Side-chain changes in a minibinder against a bacterial glyoxalase

The target is a bacterial glyoxalase, or possibly one domain of it, with this sequence: MKKIAVILSGCGVFDGAEIHEAVLTLLNIELQGASYQCFAPNIDQHHVINHITGEEMSEKRNVLVESARIARGEIKDLKELNISEFDALALPGGFGAAKNLCDFALKGADCEINEDVANACRAFADAKKPAAYICIAPTIIPQVYAAGTLATIGNDLDTANGVNALGAAHQNCAVNDIIVDESAKVISTPAYMLATNIREAASGIEKAIAQLVKMS

The binder, a three-helix protein of 71 residues, starts as: GVEEIIEALKRRYERMKERYPGPSLLLYFFFAIEARYAKGRYGLSEEEFERLMELVREIRDRAMEELRRRR

The predicted pose of the binder on its target:
Amino acid sequence: MKKIAVILSGCGVFDGAEIHEAVLTLLNIELQGASYQCFAPNIDQHHVINHITGEEMSEKRNVLVESARIARGEIKDLKELNISEFDALALPGGFGAAKNLCDFALKGADCEINEDVANACRAFADAKKPAAYICIAPTIIPQVYAAGTLATIGNDLDTANGVNALGAAHQNCAVNDIIVDESAKVISTPAYMLATNIREAASGIEKAIAQLVKMS
Amino acid sequence: GVEEIIEALKRRYERMKERYPGPSLLLYFFFAIEARYAKGRYGLSEEEFERLMELVREIRDRAMEELRRRR
């Protein structure tokens, strides 16, 4: 049975992991006959957003604690990730991937990546273990993989330019499809960068996770 | 209708821009995703969706100009 590490970035599209994408990722891992373990960095959440109003709230939250809501408590601090125990990596999207795991949503091509996230993602890349990056999470690919690695965030020209400026080779991709860099063993798919409903987001995520387990 | 959706997104953008006034792509990405979700949720025609994306592109253009001037 393949075992997949899943890095979550909080709980909620505006300030953490996109809950639909995270749950669909976990679901599809099990549908492929694999198992998973969730991880998240133990850091302060960059923003806390009222998902009804879109406005920032004054309270403070922790990315690991919020991610535990998706994982039903079955989650570990990212620092505890030992990649030798896992066959592959998956990162669902959500603005937490671009605010908490890195700050691409804030700085574009001038962004920086959280050191524990970089260490974990690079460890899988260096070990030649496959990884899937979903929605806005592919903006992490050029920060941890060699220049020229294929990646997609869909078809938005300005986002693609940002990804290319960081060093990746962006390819356009339909919502129900995936981009695979065979040599780097990295998969990306647009999900809610293009999806207009959960069914559309699920279609690309299903393909991405099926490919991830196949390459494991 | 689409006019109500556009107006709601404009109000939300103004509130969020007041809260996040610095140059960044945050609001562009947020509203691009929200516009696509609204298309599916409300069954917008391609013409209605294009009107929504005009707002999103205005947000993008402002964010890109602000980032360029921060140099």
């Amino acid at each position: 049975m393949k075992k997949i590490a899943v890095i979550l970035s909080g709980c909620g599209v505006f300030d953490g992991a996109e809950i639909h994408e995270a749950v669909l990722t976990l679901l599809n891992i099990e549908l492929q006959g694999a198992s998973y373990q969730c991880f998240a960095p133990n850091i302060d959440q960059h923003h806390v957003i009222n998902h009804i109003t879109g406005e920032e709230m004054s309270e403070k939250r922790n990315v690991l604690v919020e991610s535990a809501r998706i994982a039903r408590g079955e989650i570990k601090d990212l620092k505890e990730l030992n990649i030798s125990e896992f066959d592959a990596l998956a990162l669902p999207g959500g603005f937490g991937a671009a605010k908490n795991l890195c700050d691409f949503a804030l700085k574009g091509a001038d962004c920086e990546i959280n050191e524990d996230v970089a260490n974990a993602c690079r460890a899988f890349a260096d070990a030649k273990k496959p990884a899937a990056y979903i929605c806005i999470a592919p903006t992490i690919i050029p920060q941890v993989y060699a220049a020229g690695t294929l990646a997609t965030i869909g078809n938005d020209l300005d986002t693609a330019n940002g990804v290319n400026a960081l060093g990746a080779a962006h390819q356009n991709c339909a919502v129900n499809d995936i981009i695979v860099d065979e040599s780097a063993k990295v998969i990306s798919t647009p999900a809610y960068m293009l999806a207009t409903n959960i069914r559309e987001a699920a279609s690309g995520i299903e393909k991405a996770i099926a490919q991830l387990v196949k390459m494991s | 209708g689409v006019e109500e959706i556009i107006e709601a997104l404009k109000r939300r953008y103004e509130r969020m821009k007041e809260r996040y006034p610095g140059p960044s792509l945050l609001l562009y990405f947020f509203f691009a995703i929200e516009a696509r979700y609204a298309k599916g949720r409300y069954g917008l025609s391609e013409e209605e969706f294009e009107r929504l994306m005009e707002l999103v592109r205005e947000i993008r253009d402002r964010a890109m100009e602000e980032l360029r001037r921060r140099r």

The site on the target combines hydrophobic residues, including Phe14, Phe95, Tyr192 and Met193, with the acidic pairs Glu55 and Glu56, and Asp156 and Asp158. The binder meets it mainly through helix 2. All structures and changes in binding described here are predicted by computation, and none is measured. Each mutant of the binder is made from, and compared with, the best design so far, called the parent sequence.

1. What does p.Arg12Leu do in helix 1? The mutant ranks about level with the parent sequence, which is kept. Arginine rests against target Thr53 and Gly54, whereas leucine reaches only Gly54, so the Thr53 contact seems dispensable.

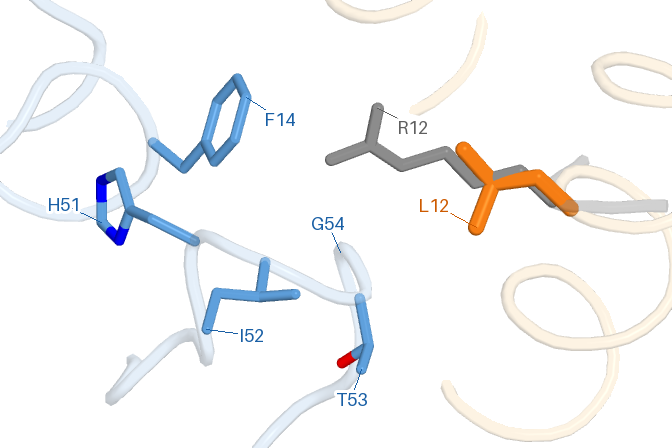
The p.Arg12Leu site, with the old side chain gray, the new one orange, and target residues including Thr53 and Gly54 blue. These views use one predicted model apiece and draw its polar contacts as dashes; the text goes by what most predictions agree on, which may be fewer bonds.

2. Does p.Arg19Lys, also in helix 1, change predicted binding? Hardly at all, and it is not adopted. Arginine forms a salt bridge with target Glu56, which lysine only grazes, suggesting that this bridge contributes little.

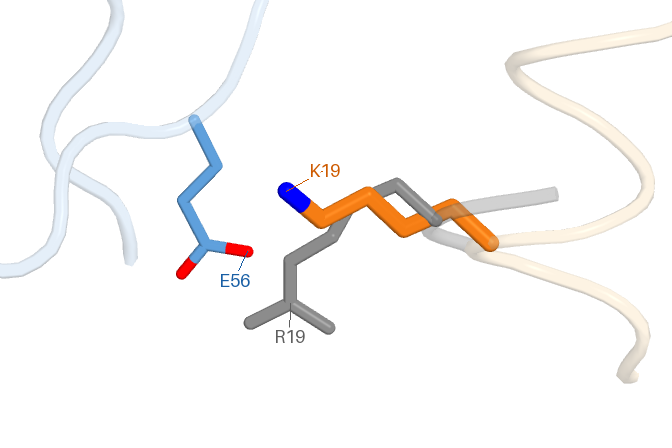
The p.Arg19Lys mutation beside target Glu56.

3. How does p.Met64Arg in helix 3 fare? It ranks higher and is carried forward. Methionine has no steady partner on the target, while arginine forms a salt bridge with target Asp158. This pairing apparently outweighs the loss of binder Arg60's bridge to the same aspartate, and of contacts from binder Ser24 and Leu25.

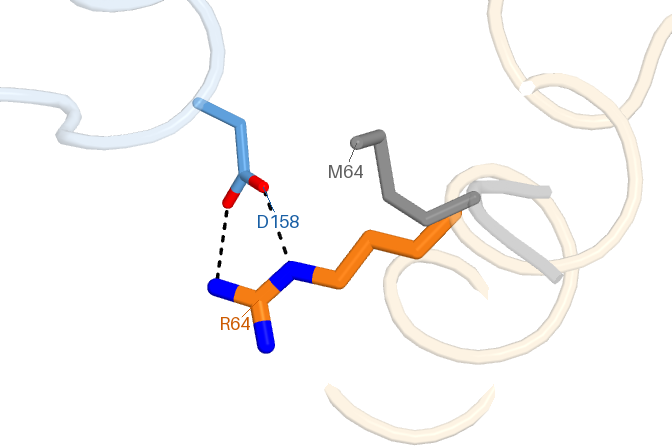
The p.Met64Arg mutation with target Asp158.

4. What follows from p.Arg36Phe in helix 2? The mutant scores far below the parent sequence and is dropped. Arginine hydrogen-bonds to the backbone of target Met193 and lies against Leu194. Phenylalanine cannot donate that bond, a plausible cause, although the mutant cannot be placed reliably on the target.

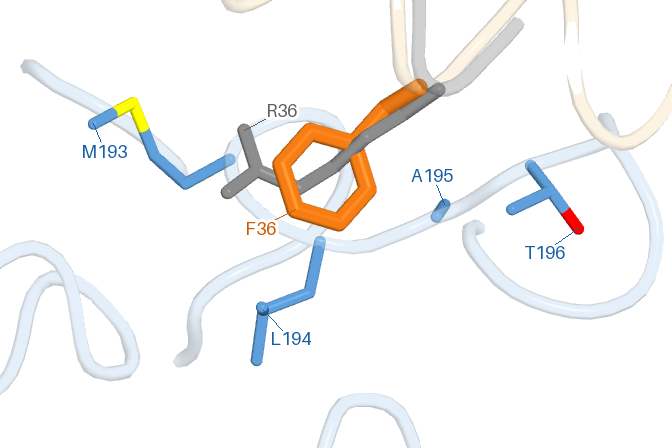
The p.Arg36Phe mutation near target Met193 and Leu194.

5. What if p.Met16Thr in helix 1 accompanies p.Arg36Phe? The pair ranks far lower and is discarded. Binder Met16 ordinarily touches target Gly54, but the mutant's binding geometry is uncertain. Threonine does not rescue the arginine replacement, and its own effect is unknown.

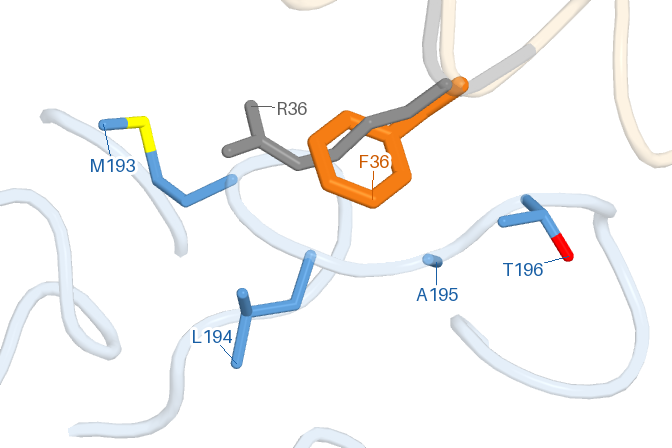
The p.Arg36Phe site in the double mutant, with target Met193 through Thr196.

6. How do p.Phe29His and p.Gly40Ala in helix 2 affect the complex? They are predicted to destabilize it greatly and are not kept. In the parent sequence, Phe29 nestles among target Phe95, Phe104, Ala105, Ile136 and Thr159, while Gly40 skims target Thr196. Polar histidine may suit that largely hydrophobic pocket poorly, but no dependable pose emerges, and either mutation could be responsible.

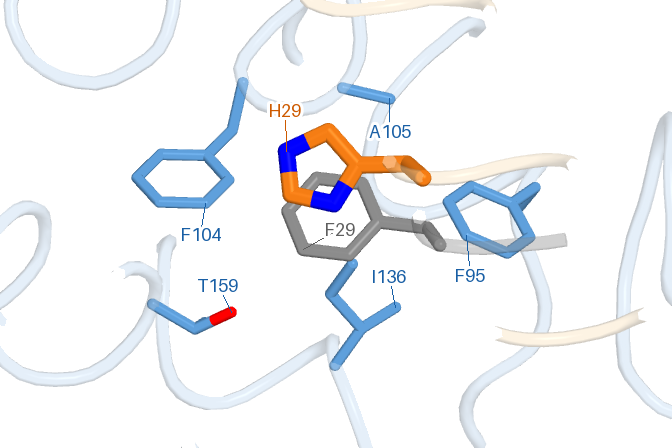
The p.Phe29His mutation among target Phe95, Phe104, Ile136 and Thr159.

7. What is the effect of p.Leu67Gln in helix 3? It is predicted to diminish binding, so leucine stays. Leucine only brushes target Lys107 and glutamine holds no lasting contact, which explains little. Elsewhere, binder Gly40 gains a backbone hydrogen bond to target Thr196, but binder Arg36 loses its bond to Met193 and binder Leu26 leaves Lys99, so the effect may be indirect.

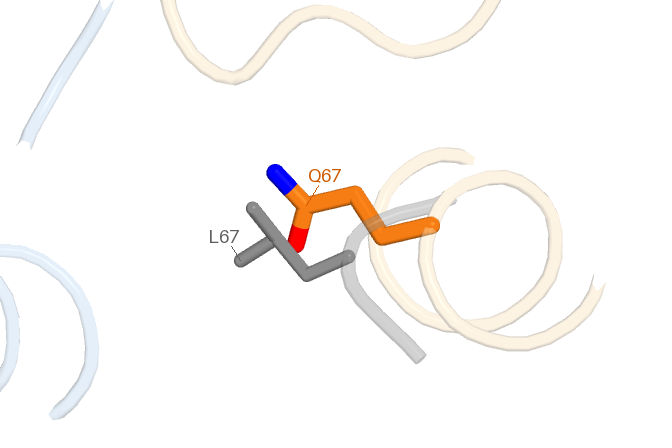
The p.Leu67Gln mutation, with the old binder overlaid on the new pose and no target residue near enough to draw.

8. Where do p.Leu26Val and p.Ile33Phe, both in helix 2, place the design? It scores above the parent sequence, and both carry forward. Valine keeps the contact with target Lys99 and the backbone bond to Ala105, but loses Phe95. Isoleucine touches only target Phe95, whereas phenylalanine also reaches Val13, Phe14, Cys135, Tyr192 and Met193. Binder Arg36 gains a hydrogen bond to the target's Tyr192 backbone as well. Better filling of a hydrophobic hollow is a likely explanation, though this mutant does not separate the two mutations.

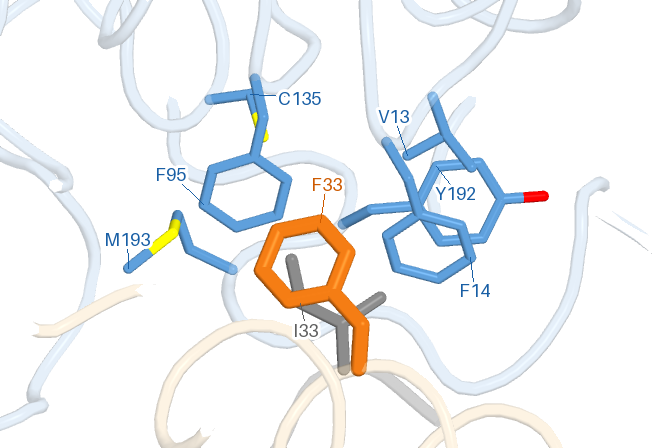
The p.Ile33Phe mutation amid target Val13, Phe14, Phe95, Cys135, Tyr192 and Met193.

9. What does adding a hydroxyl through p.Phe29Tyr do? It is predicted to stabilize the complex and joins the parent sequence. The ring stays against target Phe95 and Ile136, gives up Ala105, and now hydrogen-bonds to Thr159. Tyrosine seems to suit a hydrophobic pocket that also offers a polar partner.

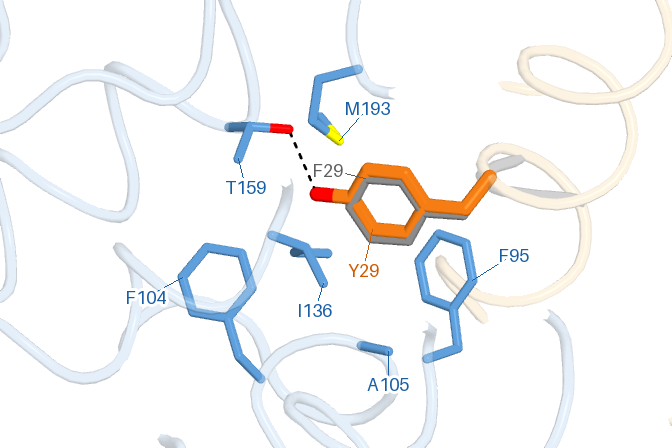
The p.Phe29Tyr mutation with target Phe95, Ile136 and Thr159.

10. How does the binder respond to p.Met16Glu with p.Gly40Ser? It ranks far lower, and neither is retained. Methionine's contact with target Gly54 gives way to a glutamate pressed against target Glu55, while serine only grazes target Thr196 and Asn197. Binder Phe33 also loses target Phe14, and binder Arg12 loses a hydrogen bond to target Ile52. Charge repulsion is plausible, but serine may share the blame.

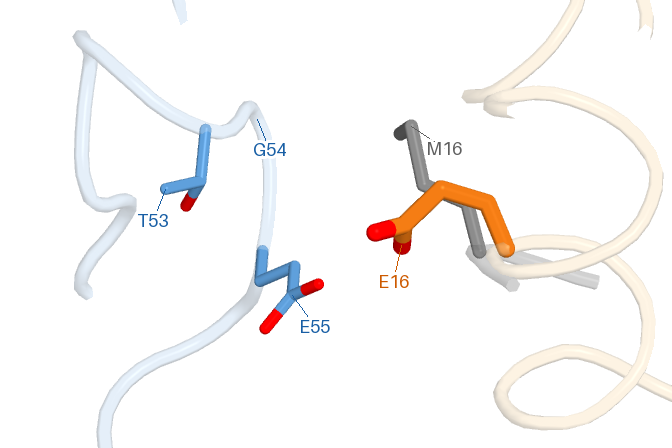
The p.Met16Glu mutation beside target Thr53, Gly54 and Glu55.

11. Does p.Arg71Asn at the binder's C-terminus matter? The ranking is essentially unchanged, and the parent sequence stands. Arginine's salt bridge with target Asp110 disappears, and asparagine finds no regular partner. A bridge from a chain end may be too mobile to add much.

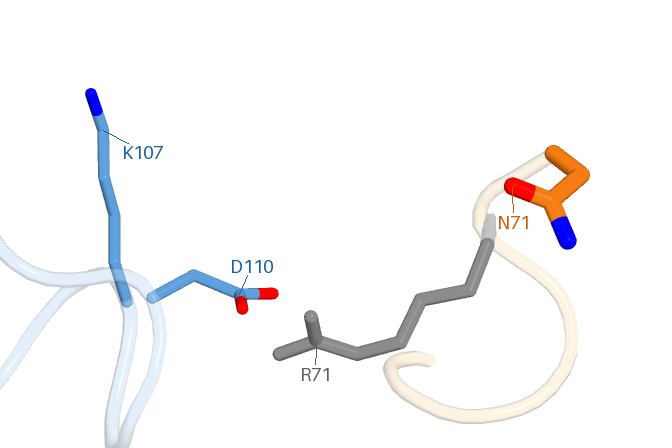
The p.Arg71Asn mutation with target Lys107 and Asp110.

12. What comes of pairing p.Tyr29Leu with p.Glu34Asn in helix 2? Predicted binding diminishes sharply, and the pair is rejected. Leucine lacks tyrosine's ring and its hydroxyl for target Thr159, while asparagine is shorter than the glutamate that leans on target Phe14. Either change could matter, and the mutant's pose is too uncertain to show new contacts.

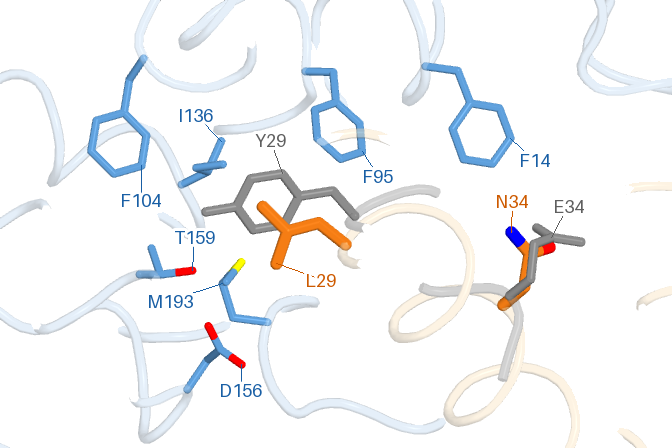
The p.Tyr29Leu and p.Glu34Asn mutations with target Phe14, Phe95, Ile136 and Thr159.

13. And p.Tyr29Val together with p.Arg60Asn in helix 3? This mutant scores far below the parent sequence and is set aside. It has no trustworthy pose, but valine is probably too small to replace tyrosine against target Phe95 and Ile136. Removing binder Arg60, which lies against target Asp158, may also contribute.

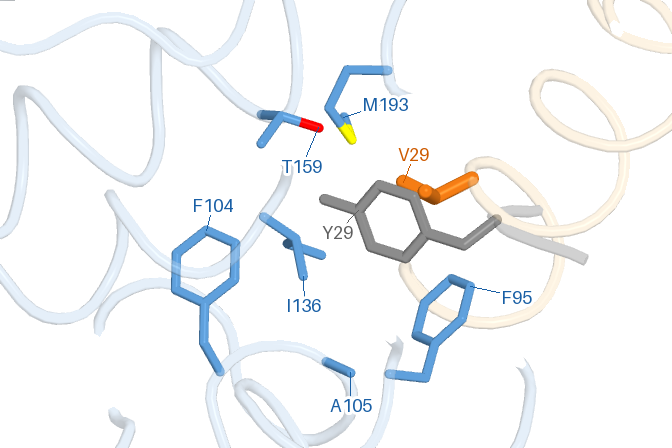
The p.Tyr29Val mutation near target Phe95, Ile136 and Thr159.

14. How does p.Tyr37Asn in helix 2 compare? It ranks lower and is not kept. Tyrosine sits against target Tyr192, whereas asparagine just reaches Thr196, and binder Glu34 loses target Phe14. Binder Leu25 gains a backbone bond to target Ala105, apparently too little to offset the lost packing.

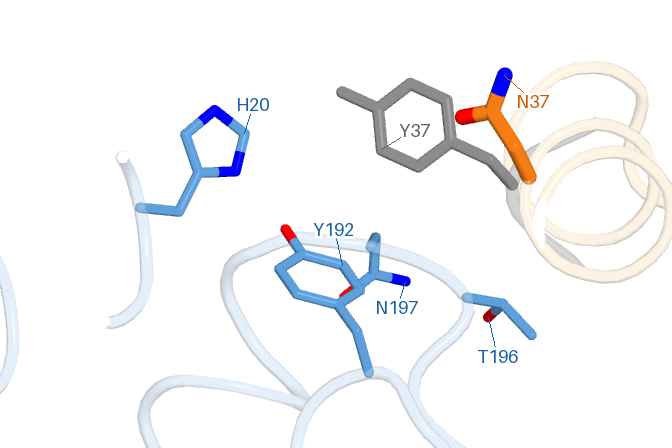
The p.Tyr37Asn mutation with target His20, Tyr192 and Thr196.

15. What about p.Tyr37Phe at the same position? It is predicted to destabilize the complex, so tyrosine remains. The ring still meets target Tyr192, yet binder Glu34 and Leu25 change contacts just as they do with asparagine. A ring alone seems insufficient, although no direct contact explains the hydroxyl's value.

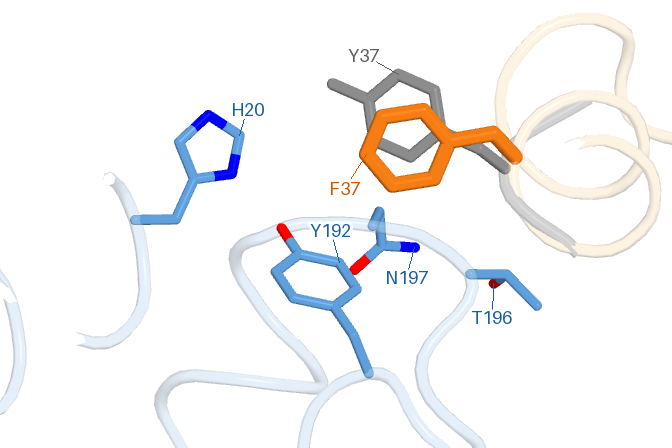
The p.Tyr37Phe mutation with target His20 and Tyr192.

16. What happens when p.Val26Leu restores the starting residue? It is predicted to boost binding and is carried forward. Valine touches target Lys99 and Ala105, while the longer leucine settles against Leu106, perhaps a better hydrophobic match. This suggests that p.Ile33Phe drives the gain in mutant 8.

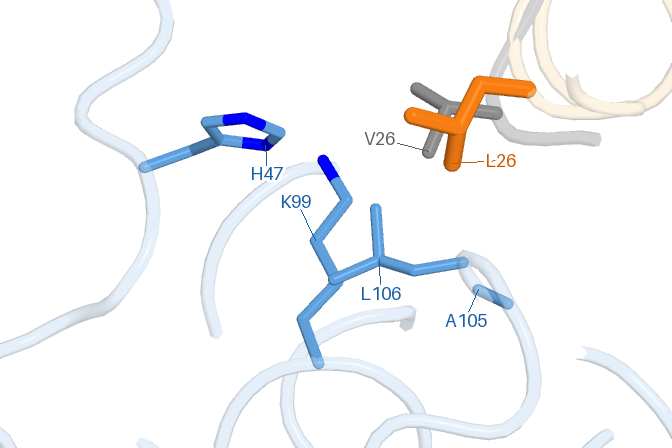
The p.Val26Leu mutation near target Lys99, Ala105 and Leu106.

17. Where does p.Tyr37Gln rank? It falls far below the parent sequence and is dropped. Tyrosine here contacts target His20 and Tyr192, and glutamine trades both for a hydrogen bond to the target's Ala195 backbone. Binder Phe33 and Glu34 lose target Cys135 and Phe14, respectively. The new bond, even with a regained bridge from binder Arg60 to target Asp158, appears not to replace this packing.

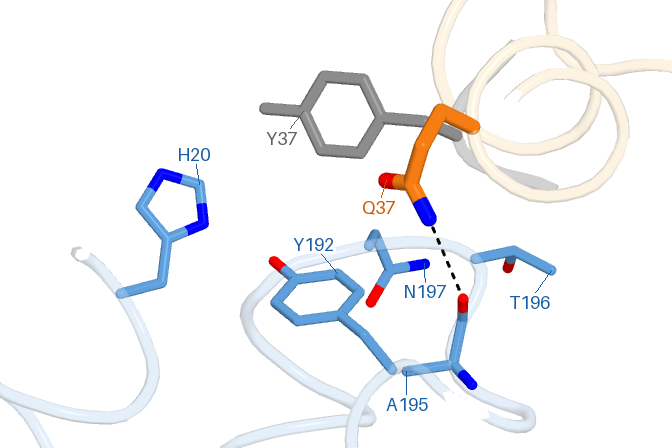
The p.Tyr37Gln mutation with target His20, Tyr192 and Ala195.

The best design is mutant 16, which differs from the start by p.Phe29Tyr, p.Ile33Phe and p.Met64Arg. It ranks far higher than the start, and its interface is predicted with confidence. Its sequence is: GVEEIIEALKRRYERMKERYPGPSLLLYYFFAFEARYAKGRYGLSEEEFERLMELVREIRDRAREELRRRR

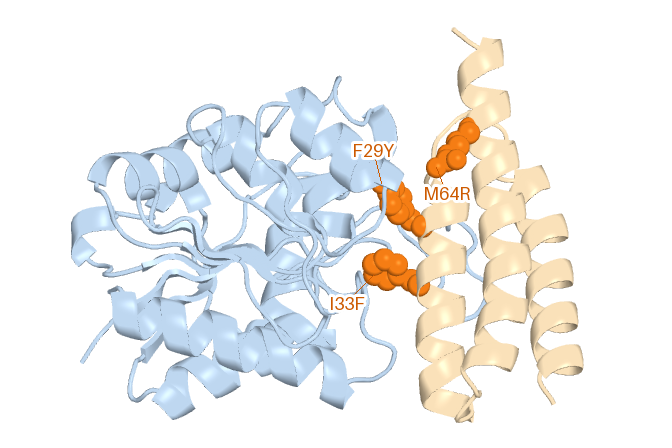
The whole final complex, with the target pale blue, the binder pale orange, and side chains that differ from the start as orange spheres.

The predictions favor a binder whose helix 2 carries the interface with aromatic side chains: Tyr29 against target Phe95 and bonded to Thr159, Phe33 filling the hollow lined by target Phe14, Phe95 and Tyr192, and Tyr37 against target His20 and Tyr192. Around this core they favor leucine over valine at binder position 26, arginine at 36 to hydrogen-bond to the target backbone, and arginine at 64 to pair with target Asp158. Binder positions 12, 19 and 71 tolerate the replacements tried. The predictions argue against phenylalanine at 36, glutamine at 67, and replacing Tyr37 with an amide or even phenylalanine. Less certainly, since the evidence comes from double mutants, they also disfavor smaller residues at 29 and a negative charge at 16 beside target Glu55.